Shaping a nanobody against the chaperone SycN

A methionine lies on one helix of our target, with leucines and a lysine as neighbors and a sheet of strands close by. Its side chain is long, flexible and nonpolar, and it gives us a landmark on SycN, a type III secretion chaperone from Comamonas. Our binder is a nanobody of 121 residues. Every structure and outcome here comes from computer prediction, and none has been tested in the laboratory.

The target: MSMEQALADLGHRIGIAALAPGPNDSLQLRFASGAALGVARQGEQVVVHLSEPVAAHEATVLLLRAMKRAALPEAGAAAIQPGLFSADGQDWLVLALRLAEQGLGARELEQAMQGLQTLLQRLRSD

The starting nanobody: QVQLVESGGGLVQAGGSLRLSCAASGRTSSILAVGWFRQAPGKEREFVAVVAWRSDLTDYAHSVKGRFTISRDNAKNTVYLQMNSLKPEDTAVYYCAVTLRPRPPEPYDYWGQGTQVTVSS

Modelled complex:
């Protein structure tokens, strides 16, 4: 199943019409919180990533926590890959998953999104 | 791309010490953090210790606090794990891993091939 079909099916399941990638084979959603969810095709993989702004003095501590917690992927699940980047004077923590596009469905996308969200919440709560 | 080579494993009696090394080569200027992980037979891989590349911030698994010390030498692109007061339950393959500043489409992290540590009673 293609990324396009998986996104369309996900949109149907969650009530968002016309959920589809843009011209760069990617989709990004911004939330009121300032967090950004992205889905992008890269070769034969689909990358799902969740990023949020972080204070500069917290960035490294949060990265280390993410590396500590993301090292234990569940059996059959893709490993979460943490990172840091800077844009427009703001530091961002990014959590990413890579999924094979072959066989990808709405359920796998939703599980990836939930996994990233759960890890992000745990990093903030200690 | 980054290449990671672990060394320093071996057989040691309980109560003994070992020092593991993780040498990085390739795109090392983008390294953000380096961690040590371990996997015993039949168990899932577990976190051991992590250090930031540009500061002295560290963290440890509860089971190794006070016994293990992670350190780094940026001039040699190498991270060390000093393991003291070793116990049989520390027996595992030890892996290092790095997290890099993102450069899509490349992965954010890389893993070494592992080095065996065996602690006999």
């Amino acid at each position: 199943m293609s990324m396009e079909q998986a996104l369309a099916d996900l949109g149907h399941r969650i009530g968002i019409a016309a959920l589809a990638p843009g011209p760069n084979d990617s989709l990004q959603l911004r939330f009121a919180s300032g967090a950004a969810l992205g889905v992008a095709r890269q070769g034969e993989q689909v990358v799902v990533h969740l990023s949020e702004p972080v204070a500069a003095h917290e960035a490294t501590v949060l990265l280390l926590r993410a590396m500590k917690r993301a090292a234990l992927p569940e059996a059959g699940a893709a490993a979460i890959q943490p990172g840091l980047f800077s844009a427009d004077g703001q530091d961002w923590l990014v959590l990413a998953l890579r999924l094979a596009e072959q066989g990808l469905g709405a359920r796998e996308l939703e599980q990836a999104m939930q996994g990233l969200q759960t890890l992000l919440q745990r990093l903030r709560s200690d | 791309q980054v290449q990671l080579v672990e060394s320093g494993g071996g057989l040691v009696q309980a109560g003994g010490s070992l020092r593991l090394s993780c040498a990085a080569s390739g795109r090392t200027s983008s390294i953000l953090a380096v961690g040590w992980f371990r996997q015993a037979p039949g168990k899932e891989r577990e976190f051991v210790a992590v250090v930031a590349w540009r500061s002295d911030l560290t963290d440890y698994a509860h089971s190794v606090k006070g016994r293990f010390t992670i350190s780094r030498d940026n001039a040699k692109n190498t991270v060390y794990l000093q393991m003291n007061s070793l116990k049989p339950e520390d027996t595992a393959v030890y892996y290092c891993a790095v997290t890099l500043r993102p450069r899509p489409p490349e992965p954010y992290d890389y893993w070494g091939q592992g080095t065996q540590v065996t602690v006999s009673s």

Numbering runs sequentially along each chain, with no antibody scheme. Our landmark is the target's Met67, which meets Thr99 in the nanobody's CDR3 loop. Along the same helix, the binder's Leu32, Val50 and Leu57 cover the target's Leu63, Leu64, Thr60 and Val61, and its Asp59 forms a salt bridge with Lys68. Farther along, CDR3 reaches the target's strands. Each step changes the nanobody and is compared with the best version so far, the working design.

We begin with A33V in CDR1, which scores far below the starting design. The binder's Ala33 only grazes the target's Leu63, Leu64 and Met67, and with valine no reliable placement of the nanobody emerges. What looks like a gap to fill may have too little room for a branched side chain. We keep alanine.

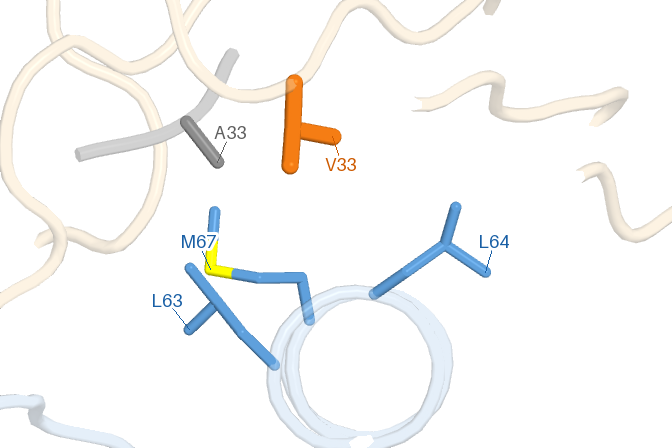
A33V beside the target's Leu63, Leu64 and Met67, with the old side chain in gray, the new one in orange and target residues in blue. The close-ups each come from a single predicted structure, whose polar contacts are dashed; some don't hold up in repeat predictions, and the text doesn't count them.

Next come P104T and E106I in CDR3, and predicted binding is improved. The binder's Glu106 makes a backbone hydrogen bond to the target's Arg98, whereas isoleucine rests against Val47 and His49, a surface that plausibly suits a nonpolar side chain. Position 104 trades a faint touch on the target's Gln42 for one on Phe85. Elsewhere, the binder's Ala33 settles on Met67, Pro105 meets Phe85, and Tyr60 gains a backbone hydrogen bond to Lys68. Both changes enter the working design, though this step cannot divide the credit.

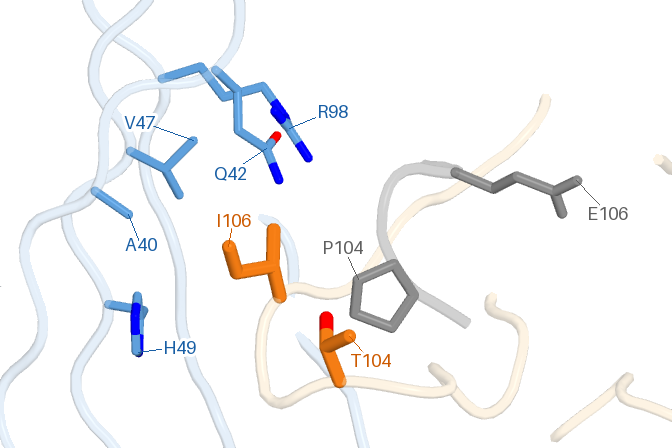
E106I and P104T near the target's Val47, His49 and Arg98, with the old binder laid onto the new pose.

The combination of L32G, A52D and L57I is expected to reduce affinity. In CDR1, glycine gives up the leucine's hold on the target's Leu63 and Leu84, barely reaching the former. In CDR2, position 52 moves from the target's Leu64 to Thr60, and position 57 keeps Thr60 but swaps Val61 for Leu64. CDR3 gains contacts, while those with Met67 and Lys68 thin out. Removing a leucine and placing a charge near a greasy helix could each be costly, and all three changes are dropped.

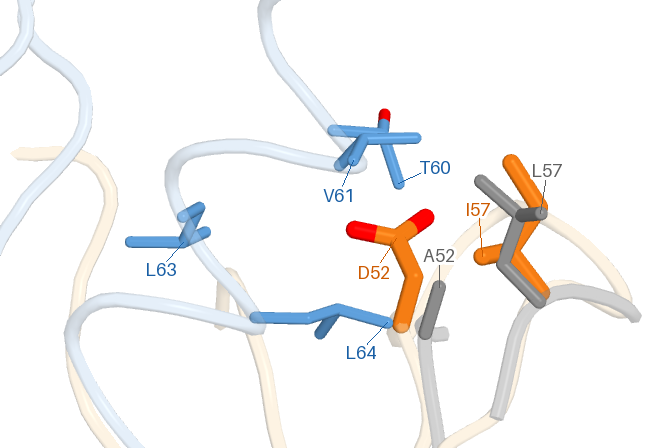
L57I and A52D beside the target's Thr60, Val61, Leu63 and Leu64.

With T58A in CDR2 and R101V in CDR3, the nanobody scores below the working design. Position 58 skims the target's Leu64 before and after. The binder's Arg101 brushes Leu84, Phe85 and Ser86, while the shorter valine brushes only Leu84. Such faint contacts do not explain the loss, and we keep neither change.

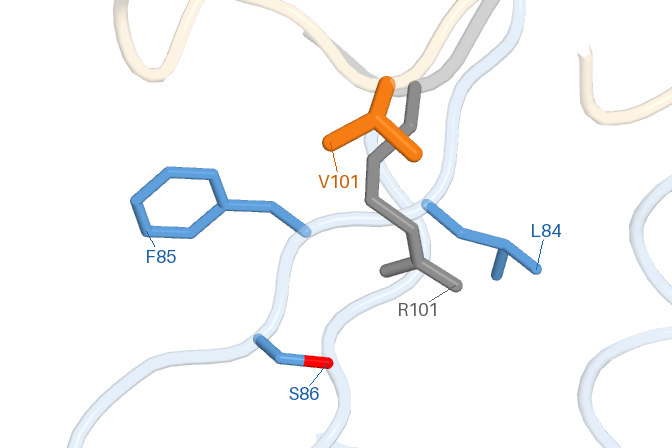
R101V beside the target's Leu84, Phe85 and Ser86.

Now take S55D, D59F and R101L together: predicted binding is greatly reduced. The clearest difference is at the binder's position 59 in CDR2, where phenylalanine lies against the target's Leu64 and Arg65 and the salt bridge to Lys68 is gone. The backbone hydrogen bond from the binder's Tyr60 to that lysine goes too. Positions 55 and 101 stay marginal, near the target's Thr60 and Leu84 respectively. The lost charge pair is the natural suspect, though it is not tested alone. The working design stands.

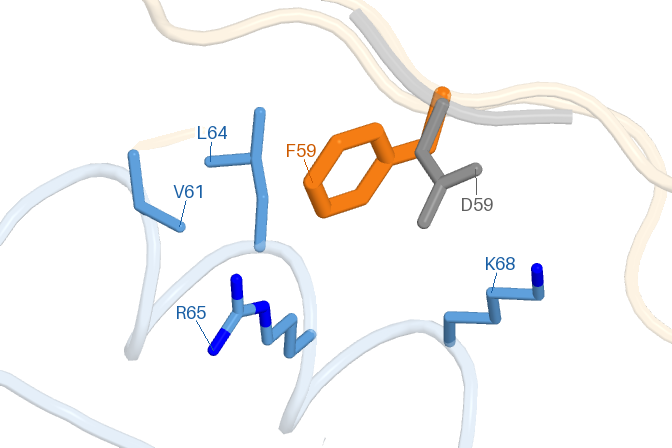
D59F among the target's Val61, Leu64, Arg65 and Lys68.

Pairing A52W with Y108Q gives a design that scores far below the working one. Beforehand, the binder's Ala52 sits against the target's Leu64 and its Tyr108 against Arg98; afterward, the model cannot settle on an arrangement for the complex. Tryptophan may be too bulky for a spot where alanine already touches the helix, but the lost tyrosine ring could contribute. We discard both.

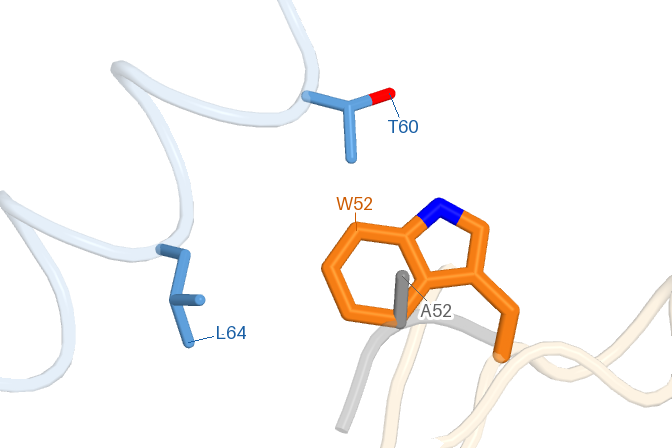
A52W beside the target's Thr60 and Leu64.

The single change I106E restores the original glutamate, and it is expected to reduce affinity. Where isoleucine sits firmly on the target's Val47 and His49, glutamate makes only glancing contact with them and with Ala40 and Gln42. This separates our earlier pair: with Thr104 held constant, isoleucine has an advantage of its own, probably because it covers the valine without bringing a charge out of water. Ile106 stays.

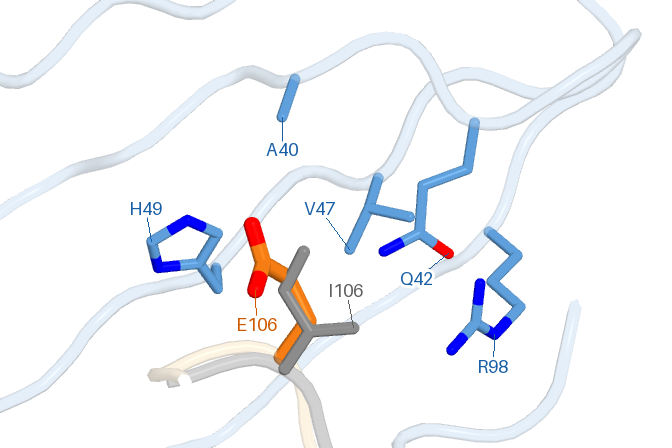
I106E near the target's Ala40, Gln42, Val47, His49 and Arg98.

When L32I, V50Y and R101E are made together, predicted binding is sharply reduced. No dependable complex is modelled, so we can only reason from the old contacts. The binder's Val50 fits against the target's Leu64 and Met67, where tyrosine may be too large. Position 32 keeps its size but changes shape beside Leu63 and Leu84, and position 101 reverses its charge. None of these is carried forward.

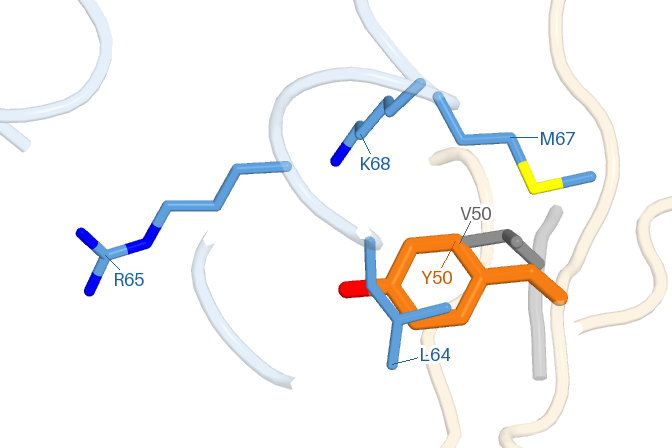
V50Y beside the target's Leu64, Arg65, Met67 and Lys68.

We turn to P102G in CDR3, which is expected to enhance affinity. Proline leans on the target's Phe85, while glycine makes backbone-to-backbone hydrogen bonds with Leu84 and Ser86. Proline has no amide hydrogen to donate and its ring restricts the chain, so glycine probably frees the loop to pair with this strand. The binder's Arg101 also gains a salt bridge to Asp91, and Thr99 reaches Leu63, although Ile106 leaves His49 and Pro107 leaves Pro82. Here, removing a side chain creates new interactions, and Gly102 joins the working design.

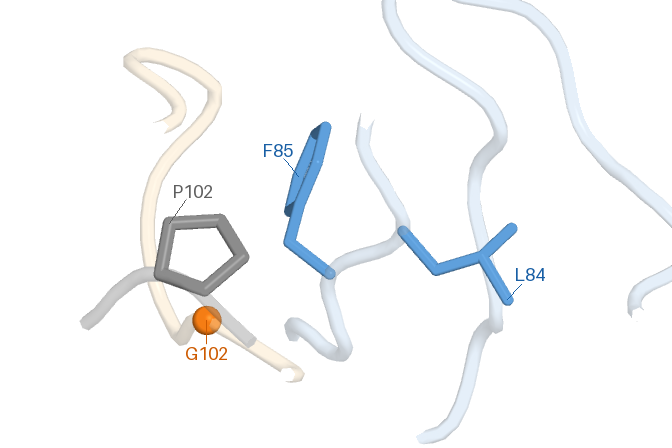
P102G beside the target's Leu84 and Phe85.

Tried alone, L32I leaves predicted binding essentially unchanged. Isoleucine covers the target's Leu63 and Leu84 just as leucine does, so either nonpolar shape seems to serve. That points to V50Y or R101E as the likelier trouble in the earlier trio, although the working design has changed since then. We retain leucine.

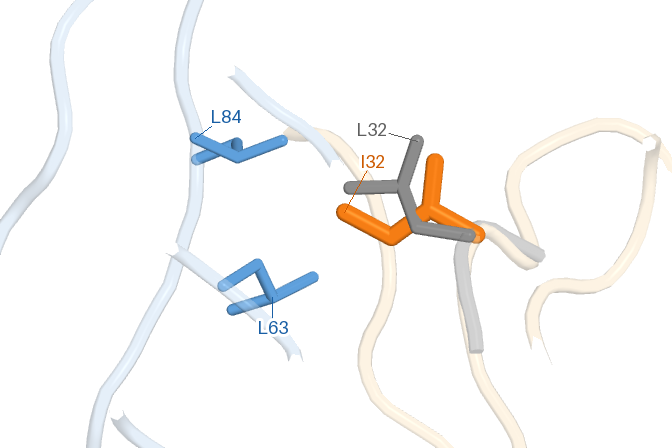
L32I beside the target's Leu63 and Leu84.

The next step, A52Q with L100T, scores far below the working design. Glutamine at the binder's position 52 touches the target's Thr60 as well as Leu64, and threonine in CDR3 turns a faint contact with Leu84 into a backbone hydrogen bond. Other contacts appear too, but the binder's Leu57 comes off Thr60 and Val61, and Ala33 comes off Met67. The longer glutamine may push CDR2 out of its seat on the helix. Every replacement for Ala52 has been larger and has accompanied a loss, though never as a lone change. Both changes are set aside.

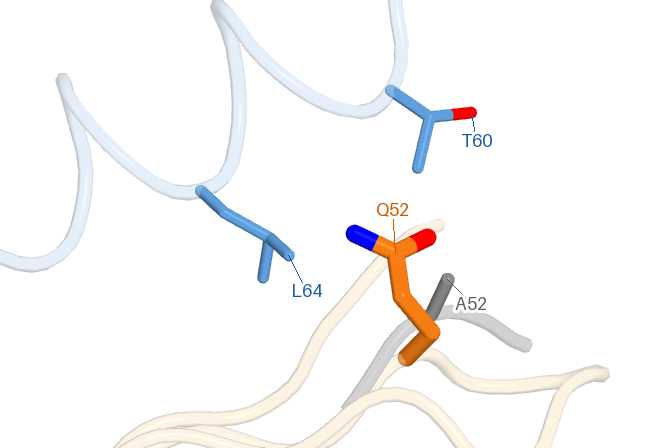
A52Q beside the target's Thr60 and Leu64.

With D109N, near the end of CDR3, predicted binding is about the same. Aspartate hydrogen-bonds to the target's Gln81, and asparagine bonds to the backbone of Pro82 instead. The binder's Pro107 regains Pro82, while Ala52 loses Leu64 and Tyr108 loses a hydrogen bond to Gln42. The negative charge appears dispensable, but without a gain the working design stays as it is.

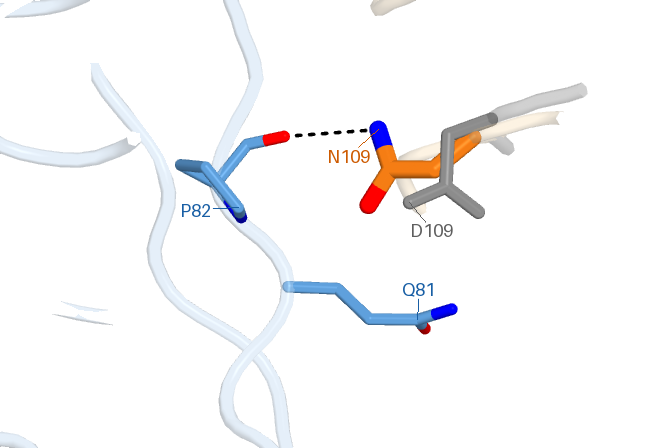
D109N beside the target's Gln81 and Pro82.

Three CDR3 changes, T99V, Y108E and D109F, together score above the working design. Valine keeps the threonine's contacts with the target's Leu63 and Met67. Glutamate gives up the tyrosine's hydrogen bond to Gln42 and finds no steady partner. Phenylalanine replaces the hydrogen bond to Gln81 with a ring spread across Ala70, Gln81 and Pro82. The binder's Pro107 shifts onto Pro82 and away from Val94 and Arg98, and Tyr60 loses its bond to Lys68. The broad nonpolar contact of Phe109 is an appealing explanation, but it is not isolated. All three changes are carried forward.

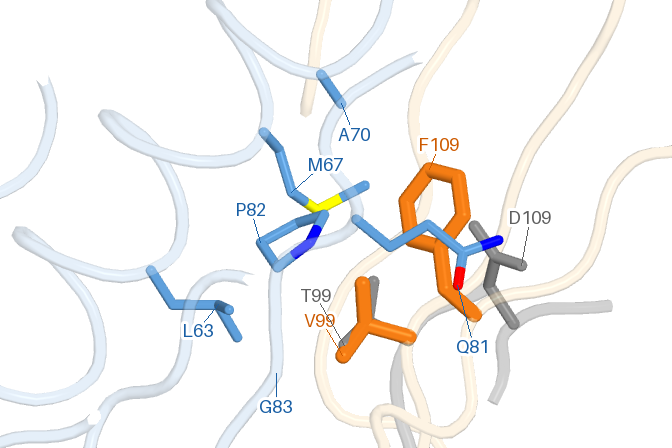
T99V and D109F near the target's Leu63, Met67, Ala70, Gln81 and Pro82.

Then comes V99D, and predicted binding is roughly unchanged. Aspartate still touches the target's Met67 but no longer Leu63, and the binder's Ile106 slips off Val47. We might expect a charge beside methionine to be costly, and the contacts do not explain why it is tolerated. This cautions against crediting Val99 for the preceding gain, though valine stays.

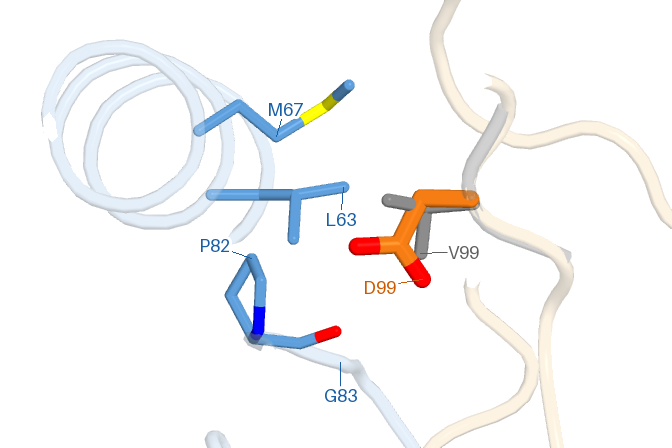
V99D near the target's Leu63, Met67, Pro82 and Gly83.

For V34M in CDR1, the score is about level with the working design. Valine only just reaches the target's Met67, and methionine has no consistent contact with SycN, so this side chain probably contributes little to the interface. We keep valine.

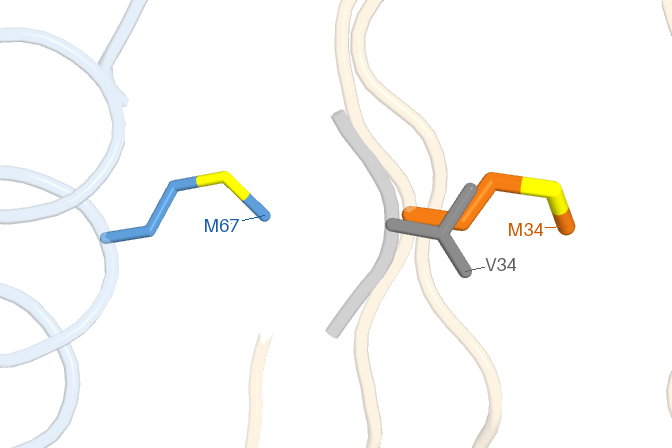
V34M near the target's Met67.

The best design overall carries T99V, P102G, P104T, E106I, Y108E and D109F, all in CDR3. It scores far above the starting nanobody, and its interface is predicted with confidence.

The final sequence: QVQLVESGGGLVQAGGSLRLSCAASGRTSSILAVGWFRQAPGKEREFVAVVAWRSDLTDYAHSVKGRFTISRDNAKNTVYLQMNSLKPEDTAVYYCAVVLRGRTPIPEFYWGQGTQVTVSS

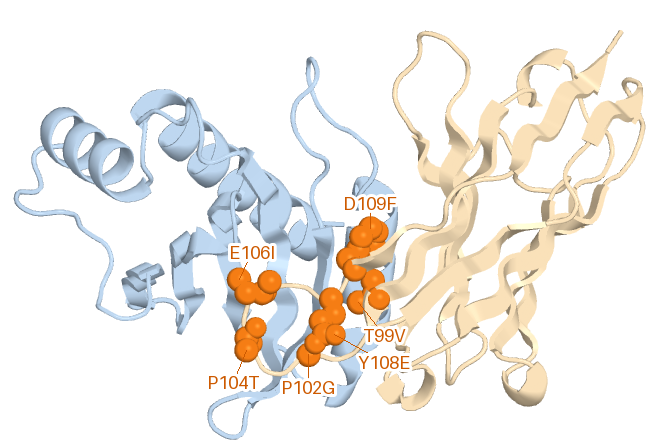
The whole final complex, with the target in pale blue, the binder in pale orange and the side chains that differ from the start as orange spheres.

So what does SycN want from a binder? Along the helix bearing Leu63, Leu64 and Met67, the predictions favor nonpolar side chains of modest size: leucine or isoleucine at the binder's position 32, alanine at 33, and the original Val50, Ala52 and Leu57. The target's Lys68 is well served by the binder's Asp59, with framework residues Phe47 against that lysine and Phe37 and Arg45 against Ala71.

On the strands, the best-supported preferences are glycine at the binder's position 102, pairing through its backbone with the target's Leu84 and Ser86, and isoleucine at 106, against Val47. The best model also has the binder's Arg101 facing Asp91, Pro105 and Pro107 lying on the sheet, and Phe109 covering Ala70, Gln81 and Pro82. Positions 34 and 99 appear more forgiving.

The predictions argue against valine at the binder's position 33, proline at 102 and glutamate at 106. Less certainly, since these changes come only in combinations, they discourage adding bulk at 50 or 52, stripping the side chain from 32, and replacing Asp59 or Arg101.